The nanobody in this study covers a surface of helix, loop and strand on a virulence factor domain-containing protein from a candidate division KSB1 bacterium. Every structure and binding effect described here comes from computer prediction, and none has been measured.

Target sequence: MAFYQILFWQDIPSQVKAWDDFDEVKIEMPPRFTGRIDQEAQAQGLVETDDYLQQWRWSEIMEREGAPEEVASAIRKELEASAGD

Starting nanobody: QVQLQESGGGLVQAGDSLRLSCTTSGSLSNIPIVGWFRQAPGEEREFGASIFRSGIIGYADSVKGRFTISRDNAKNTVYLQMNSLKAEDTAVYYCAAVYLDTDSPNGVDLYWGQGTQVTVSS

Predicted complex (target, then binder):
């Protein structure tokens, strides 16, 4: 059983953090997610650091069966599937 | 502690060029956005240019066409090439960076350099 959180910029996921009593794992989403965040920020005129900064948010803490590495990988894959391309 | 250090400022004549550098203490791969700002005496800090980790760039209208931002990931450095400088470009130039910090309450933090003076005389 591991806890996990997703770091979002607006509604776009950037990283997954998962942990238990023993380990903590942090993994990035594939590079196309970074590209989408940057494109959206530019399109919205959020190119200055203050306004851009305010868009970052953690999800609520959630739980899933497995070790932190397994959970982080599973959540990342689910997020990839939900975003489509 | 994250540190940003600007360099390359100085005194120049109108029409000259200068290249500013912002060197980061950490890898640019962990820095979603770096921006250059400037502040003239008695004025508020003004946005100039920014570059995202993906390479996407934003410019303020006041510098578009004259200033170019770029990055060198191997050197952990972001550059501001300033051409056709005018007296109104006289200011302290600051770099600022948003870092990913998954231990912070918001997952990110903002850091500023100490600034470098650019003076353009006519």
């Amino acid at each position: 059983m591991a806890f996990y959180q997703i770091l979002f910029w607006q509604d776009i996921p950037s990283q997954v953090k998962a942990w238990d009593d023993f380990d903590e794992v942090k993994i990035e989403m594939p590079p196309r997610f970074t590209g989408r965040i940057d494109q959206e920020a530019q399109a919205q005129g959020l190119v200055e650091t203050d306004d851009y900064l305010q868009q970052w948010r953690w999800s609520e803490i959630m739980e899933r069966e497995g070790a932190p590495e397994e959970v982080a990988s599973a959540i990342r894959k689910e997020l990839e599937a939900s975003a489509g391309d | 502690q994250v540190q940003l250090q600007e360099s390359g400022g100085g005194l120049v004549q109108a029409g000259d060029s200068l290249r500013l550098s912002c060197t980061t203490s950490g890898s640019l791969s962990n820095i979603p956005i770096v921006g250059w700002f400037r502040q003239a005496p008695g004025e508020e800090r003004e946005f100039g240019a920014s570059i995202f980790r993906s390479g996407i760039i934003g410019y303020a209208d006041s510098v578009k066409g004259r200033f170019t931002i770029s990055r060198d990931n191997a050197k952990n450095t972001v550059y501001l090439q300033m051409n056709s400088l005018k007296a109104e470009d006289t200011a302290v130039y600051y770099c600022a960076a948003v870092y990913l910090d998954t231990d912070s309450p918001n997952g990110v933090d903002l850091y500023w350099g100490q600034g470098t003076q650019v003076t353009v005389s006519s």

Numbering runs sequentially along each chain and follows no antibody scheme. Changes are always in the nanobody, and each variant is built on the running best and compared with it.

## Variant 1: all three CDRs

Q: Nanobody P32 rests against target Y52 and W56, I56 against target D38, Q39 and Q42, and V108 against target L53 and W56. N106 only grazes the target. What does P32V/I56V/N106S/V108M do?

A: It scores below the starting design. V32 loses target W56, V56 loses target Q39, and several CDR3 contacts disappear. Reduced packing may explain the drop, but no single change can be blamed.

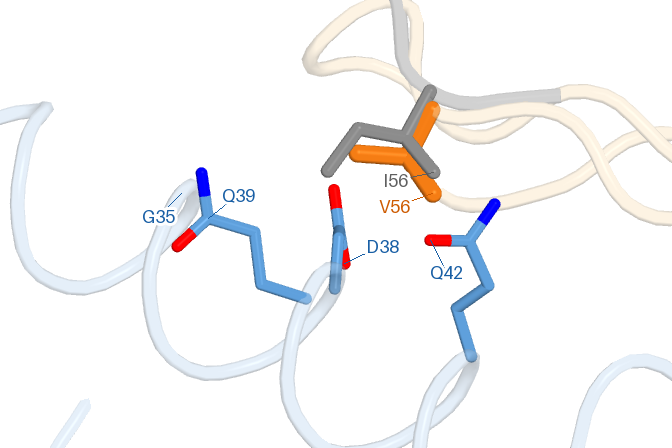
I56V beside target D38, Q39 and Q42, with the old side chain gray, the new one orange and target residues blue. In every panel, a dashed line is a polar contact in that particular model; the discussion ignores those that don't recur across predictions.

## Variant 2: position 110

Q: L110 in CDR3 leans on target L53. How does L110P fare?

A: It is a far poorer predicted binder, with no reliable placement on the target. Proline restricts the backbone and lacks an amide hydrogen, so it may distort the base of the loop.

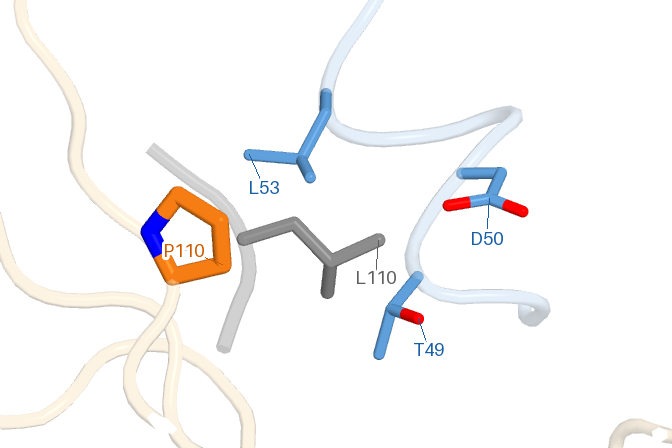
L110P with target T49, D50 and L53.

## Variant 3: CDR2 and CDR3

Q: Nanobody S50 hydrogen-bonds to target V47's backbone, while R53 forms a salt bridge with target E28 and a hydrogen bond with T34. V98 touches target T49, Y52 and L53, and P105 brushes target W58. What follows from S50P/R53N/V98D/P105L?

A: The modelled interface deteriorates sharply, leaving the docking uncertain. Possible causes include the lost hydroxyl at 50, the lost charge at 53 and an acid placed against a largely nonpolar patch.

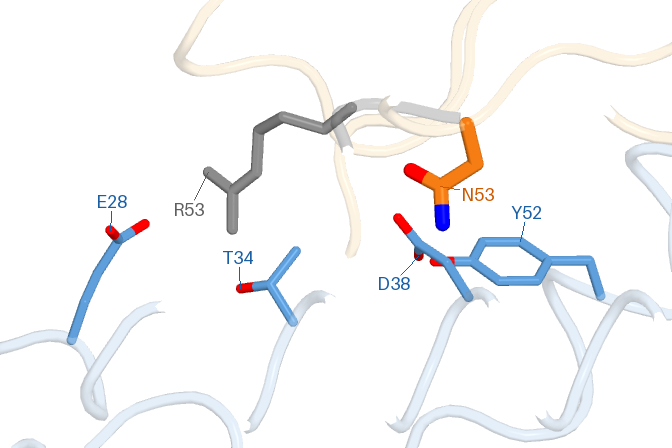
R53N near target E28, T34, D38 and Y52, with the variant overlaid on the earlier pose.

## Variant 4: position 102

Q: T102 in CDR3 hydrogen-bonds to target K26 and, through its backbone, to K17. It also lies against target W58. What about T102N?

A: It scores level with the running best and is not kept. N102 still touches target K26 and W58, and a hydrogen bond to target Q15 replaces the earlier ones. Nanobody D103 loses both its salt bridge to target K26 and an unfavorable approach to E24, so gains and losses may cancel.

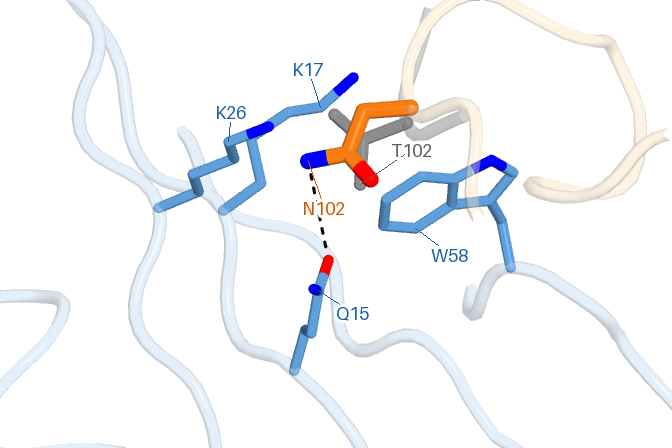
T102N among target Q15, K17, K26 and W58.

## Variant 5: CDR1 and CDR3

Q: Nanobody I33 contacts target T49 and Y52, S104's backbone bonds to target W58, N106 skims the same area, and L110 meets target L53. How does I33V/S104K/N106H/L110V compare?

A: It is predicted to be very harmful, and no dependable pose emerges. Shortening two hydrophobic side chains could loosen the fit, though the other changes may matter too.

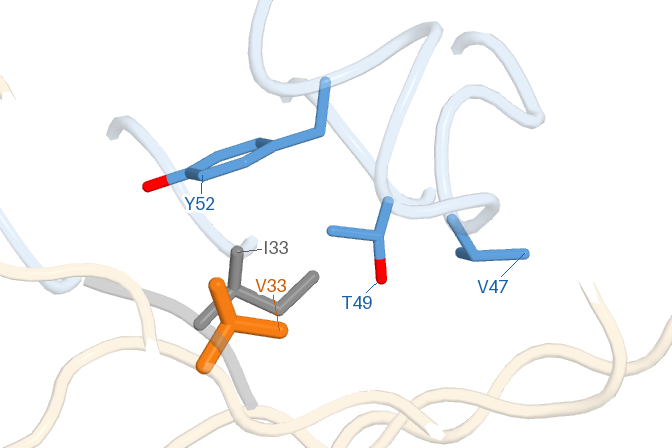
I33V with target V47, T49 and Y52.

## Variant 6: position 33

Q: I33 in CDR1 sits against target T49 and Y52. What happens with I33L?

A: The modelled interface improves, and this becomes the running best. L33 has the same partners, so the contacts do not explain the gain. Leucine's different branching may simply fit better.

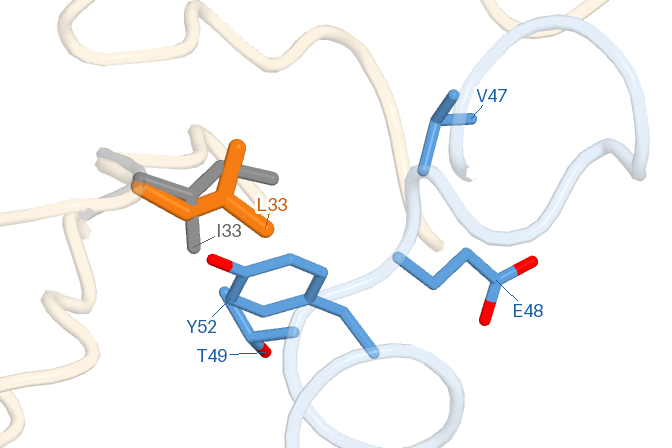
I33L beside target V47, E48, T49 and Y52.

## Variant 7: position 108

Q: V108 in CDR3 nestles against target L53 and W56. What is the effect of V108R?

A: It is predicted to be harmful. R108 retains both partners and adds a hydrogen bond to target L53's backbone, but nanobody P32 loses target W56. The longer side chain may disturb neighboring packing.

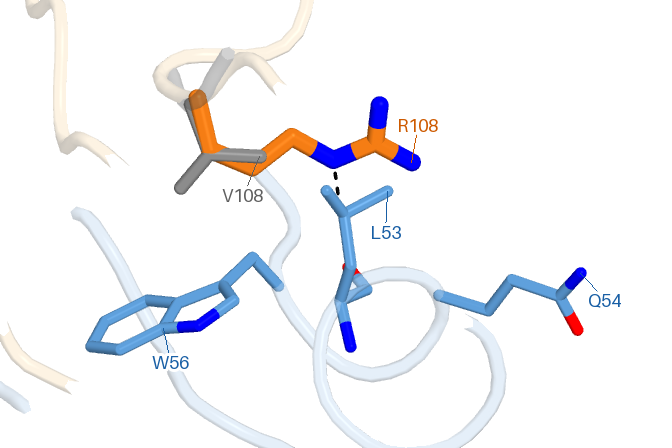
V108R with target L53, Q54 and W56.

## Variant 8: an aromatic at 108

Q: How does V108F fare at that same contact with target L53 and W56?

A: It scores far below the running best. F108 reaches both residues, yet nanobody P32 loses target Y52 and W56, and framework F47 loses target V47. As with arginine, the extra bulk seems to push other contacts apart.

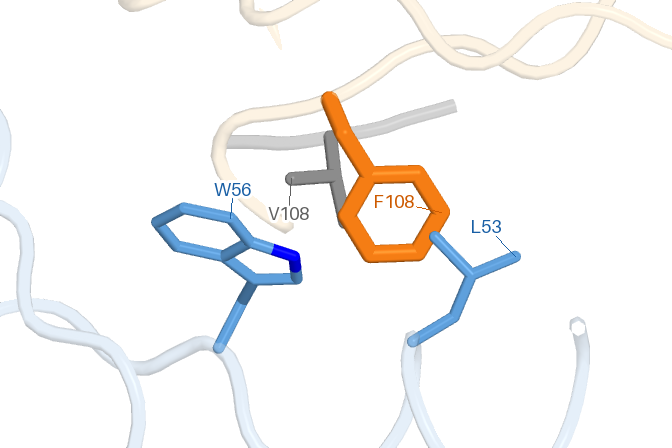
V108F against target L53 and W56.

## Variant 9: across the interface

Q: Nanobody L33 touches target T49 and Y52, R53 bonds to target E28 and T34, V108 meets target L53 and W56, and L110 now rests on target T49. What does L33Y/R53L/V108L/L110Y do?

A: The result is a much poorer predicted binder that cannot be placed with confidence. Three enlarged side chains may crowd the target's helix while the salt bridge is also removed.

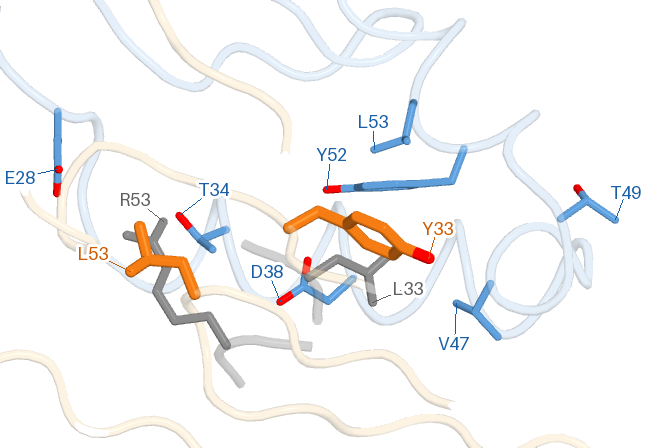
L33Y and R53L with target E28, T34, T49, Y52 and nearby residues.

## Variant 10: position 54

Q: S54 in CDR2 hydrogen-bonds to target D38 through both backbone and side chain. How does S54T compare?

A: It is predicted to be harmless, but brings no gain and is not kept. T54 preserves both bonds and touches target T34, while nanobody R53 trades its hydrogen bond to T34 for simple contact. Either hydroxyl residue apparently suits target D38.

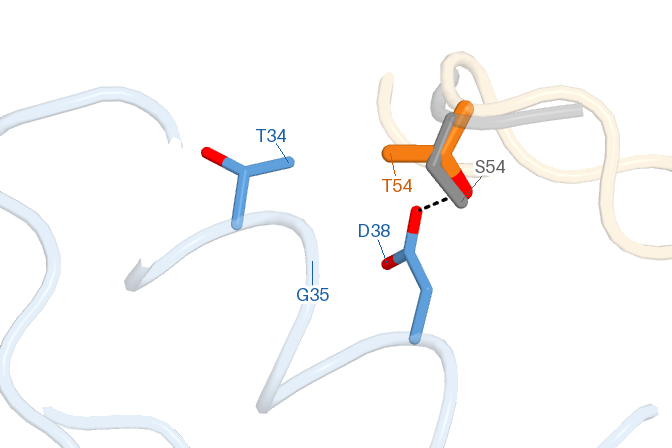
S54T beside target T34, G35 and D38.

## Variant 11: position 106

Q: N106 in CDR3 makes only glancing contact with target L7 and W58. What comes of N106R?

A: It scores above the running best and takes its place. R106 lies along target L53 and W56 and hydrogen-bonds to the backbone of target Q54 and W56. Arginine's reach and multiple donors probably put an underused position to work.

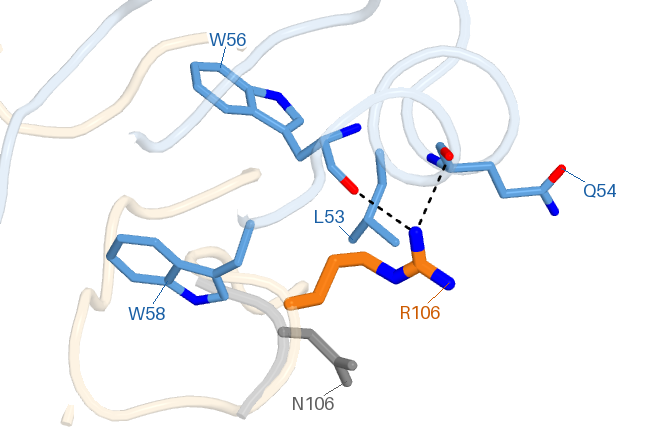
N106R with target L53, Q54, W56 and W58.

## Variant 12: position 53

Q: R53 in CDR2 forms a salt bridge with target E28, and both touches and hydrogen-bonds to target T34. What does R53L do alone?

A: The modelled interface deteriorates. Leucine retains only the nonbonded contact with target T34, and some CDR3 contacts rearrange. Leaving target E28 without its positive partner is a likely cost.

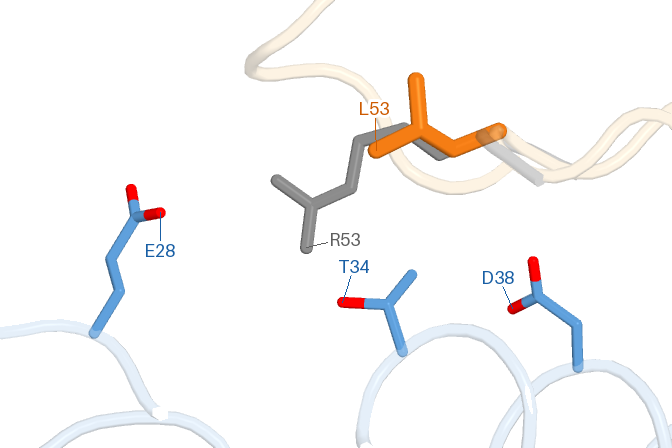
R53L near target E28, T34 and D38.

## Variant 13: all three loops

Q: Nanobody L33 contacts target T49 and Y52, and F52 sits among target D38, A41, V47 and Y52. G58 is just within reach of target V47, as G107 is of target L7 and W58. How does L33M/F52W/G58L/G107D fare?

A: It falls far below the running best in score, with no trustworthy pose. Tryptophan may overfill the space at 52, or replacing two glycines may strain the backbone. These effects cannot be separated.

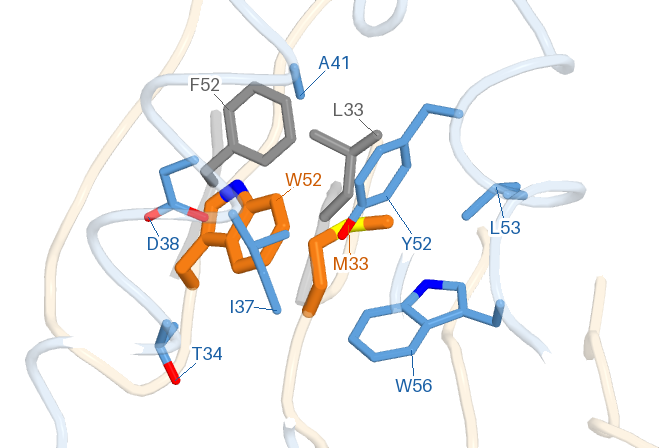
F52W and L33M with target D38, A41, Y52, W56 and their neighbors.

## Variant 14: positions 32, 53, 58 and 102

Q: Nanobody P32 lies against target Y52 and W56, R53 bonds to target E28 and T34, G58 grazes target V47, and T102 engages target K17, K26 and W58. What follows from P32R/R53L/G58S/T102Y?

A: This is a better predicted binder, and all four changes enter the running best. R32 keeps both aromatic partners and takes over the salt bridge to target E28, which may offset R53L. S58 hydrogen-bonds to target Q42 and touches V47. Y102 spreads across target Q15, K26 and W58, hydrogen-bonding to Q15, while nanobody L100 shifts from target W56 to Q15. The credit belongs to the combination.

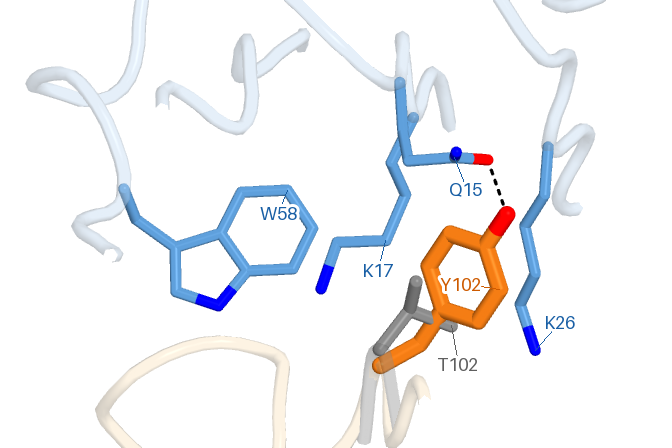
T102Y among target Q15, K17, K26 and W58.

## Variant 15: the ring at 102

Q: Nanobody Y102 covers target Q15, K26 and W58 and hydrogen-bonds to Q15. What does Y102F do?

A: The predicted binding is essentially unchanged, and tyrosine stays. F102 keeps the packing without the hydrogen bond, suggesting that the hydroxyl adds little.

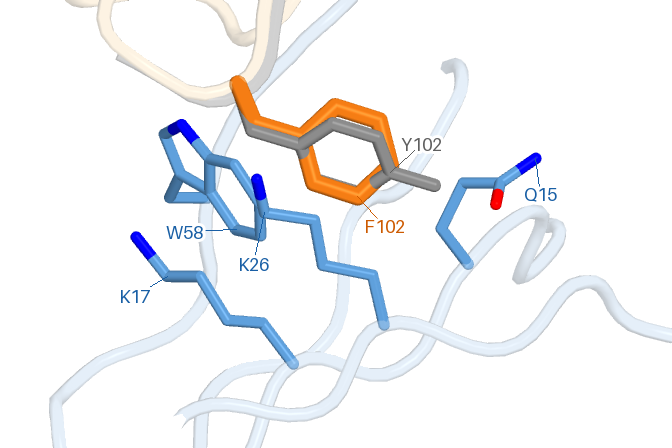
Y102F with target Q15, K17, K26 and W58.

## Variant 16: position 100

Q: L100 in CDR3 rests against target Q15. How does L100S compare?

A: It scores below the running best. S100 makes no persistent target contact, and a new hydrogen bond from nanobody R32 to target S14 evidently does not compensate. Serine is probably too small to fill the space.

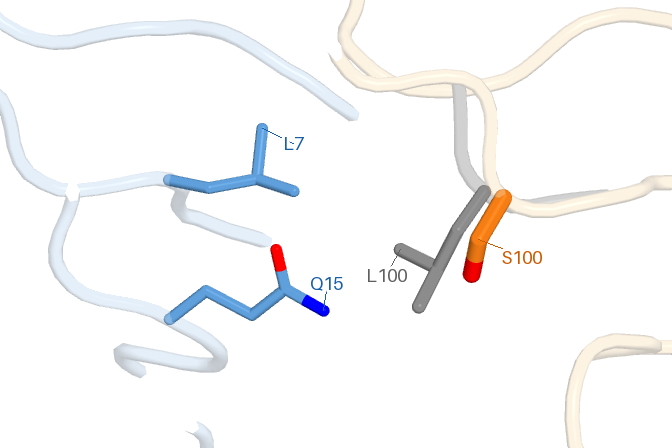
L100S near target L7 and Q15.

## What the predictions favor

The best design overall is variant 14, carrying P32R/I33L/R53L/G58S/T102Y/N106R. It is a far better predicted binder than the start, with a confidently modelled interface.

Final nanobody: QVQLQESGGGLVQAGDSLRLSCTTSGSLSNIRLVGWFRQAPGEEREFGASIFLSGIISYADSVKGRFTISRDNAKNTVYLQMNSLKAEDTAVYYCAAVYLDYDSPRGVDLYWGQGTQVTVSS

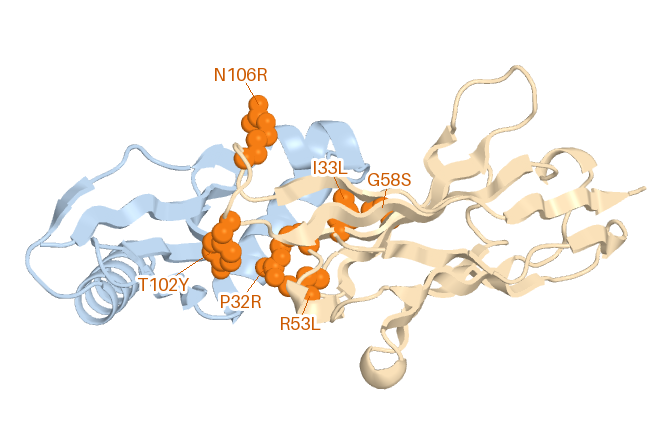
The final complex, with the target pale blue, the nanobody pale orange and side chains that differ from the start as orange spheres.

Around target T49, Y52, L53 and W56, the predictions favor modest hydrophobic side chains: nanobody L33, V98, V108 and L110. CDR2 holds the target's other helix and adjoining loop with F52 and I56, plus small hydroxyl residues at 50, 54 and 58, although most of these were not tested alone.

The predictions also favor a positive partner for target E28, from nanobody position 32 or 53, and arginine at 106 to reach the target backbone. On the target's strands, leucine at 100 is preferred to serine, and tyrosine or phenylalanine serves equally at 102.

They argue against bulk at 108, proline at 110, and removing the salt bridge to target E28 without replacing it.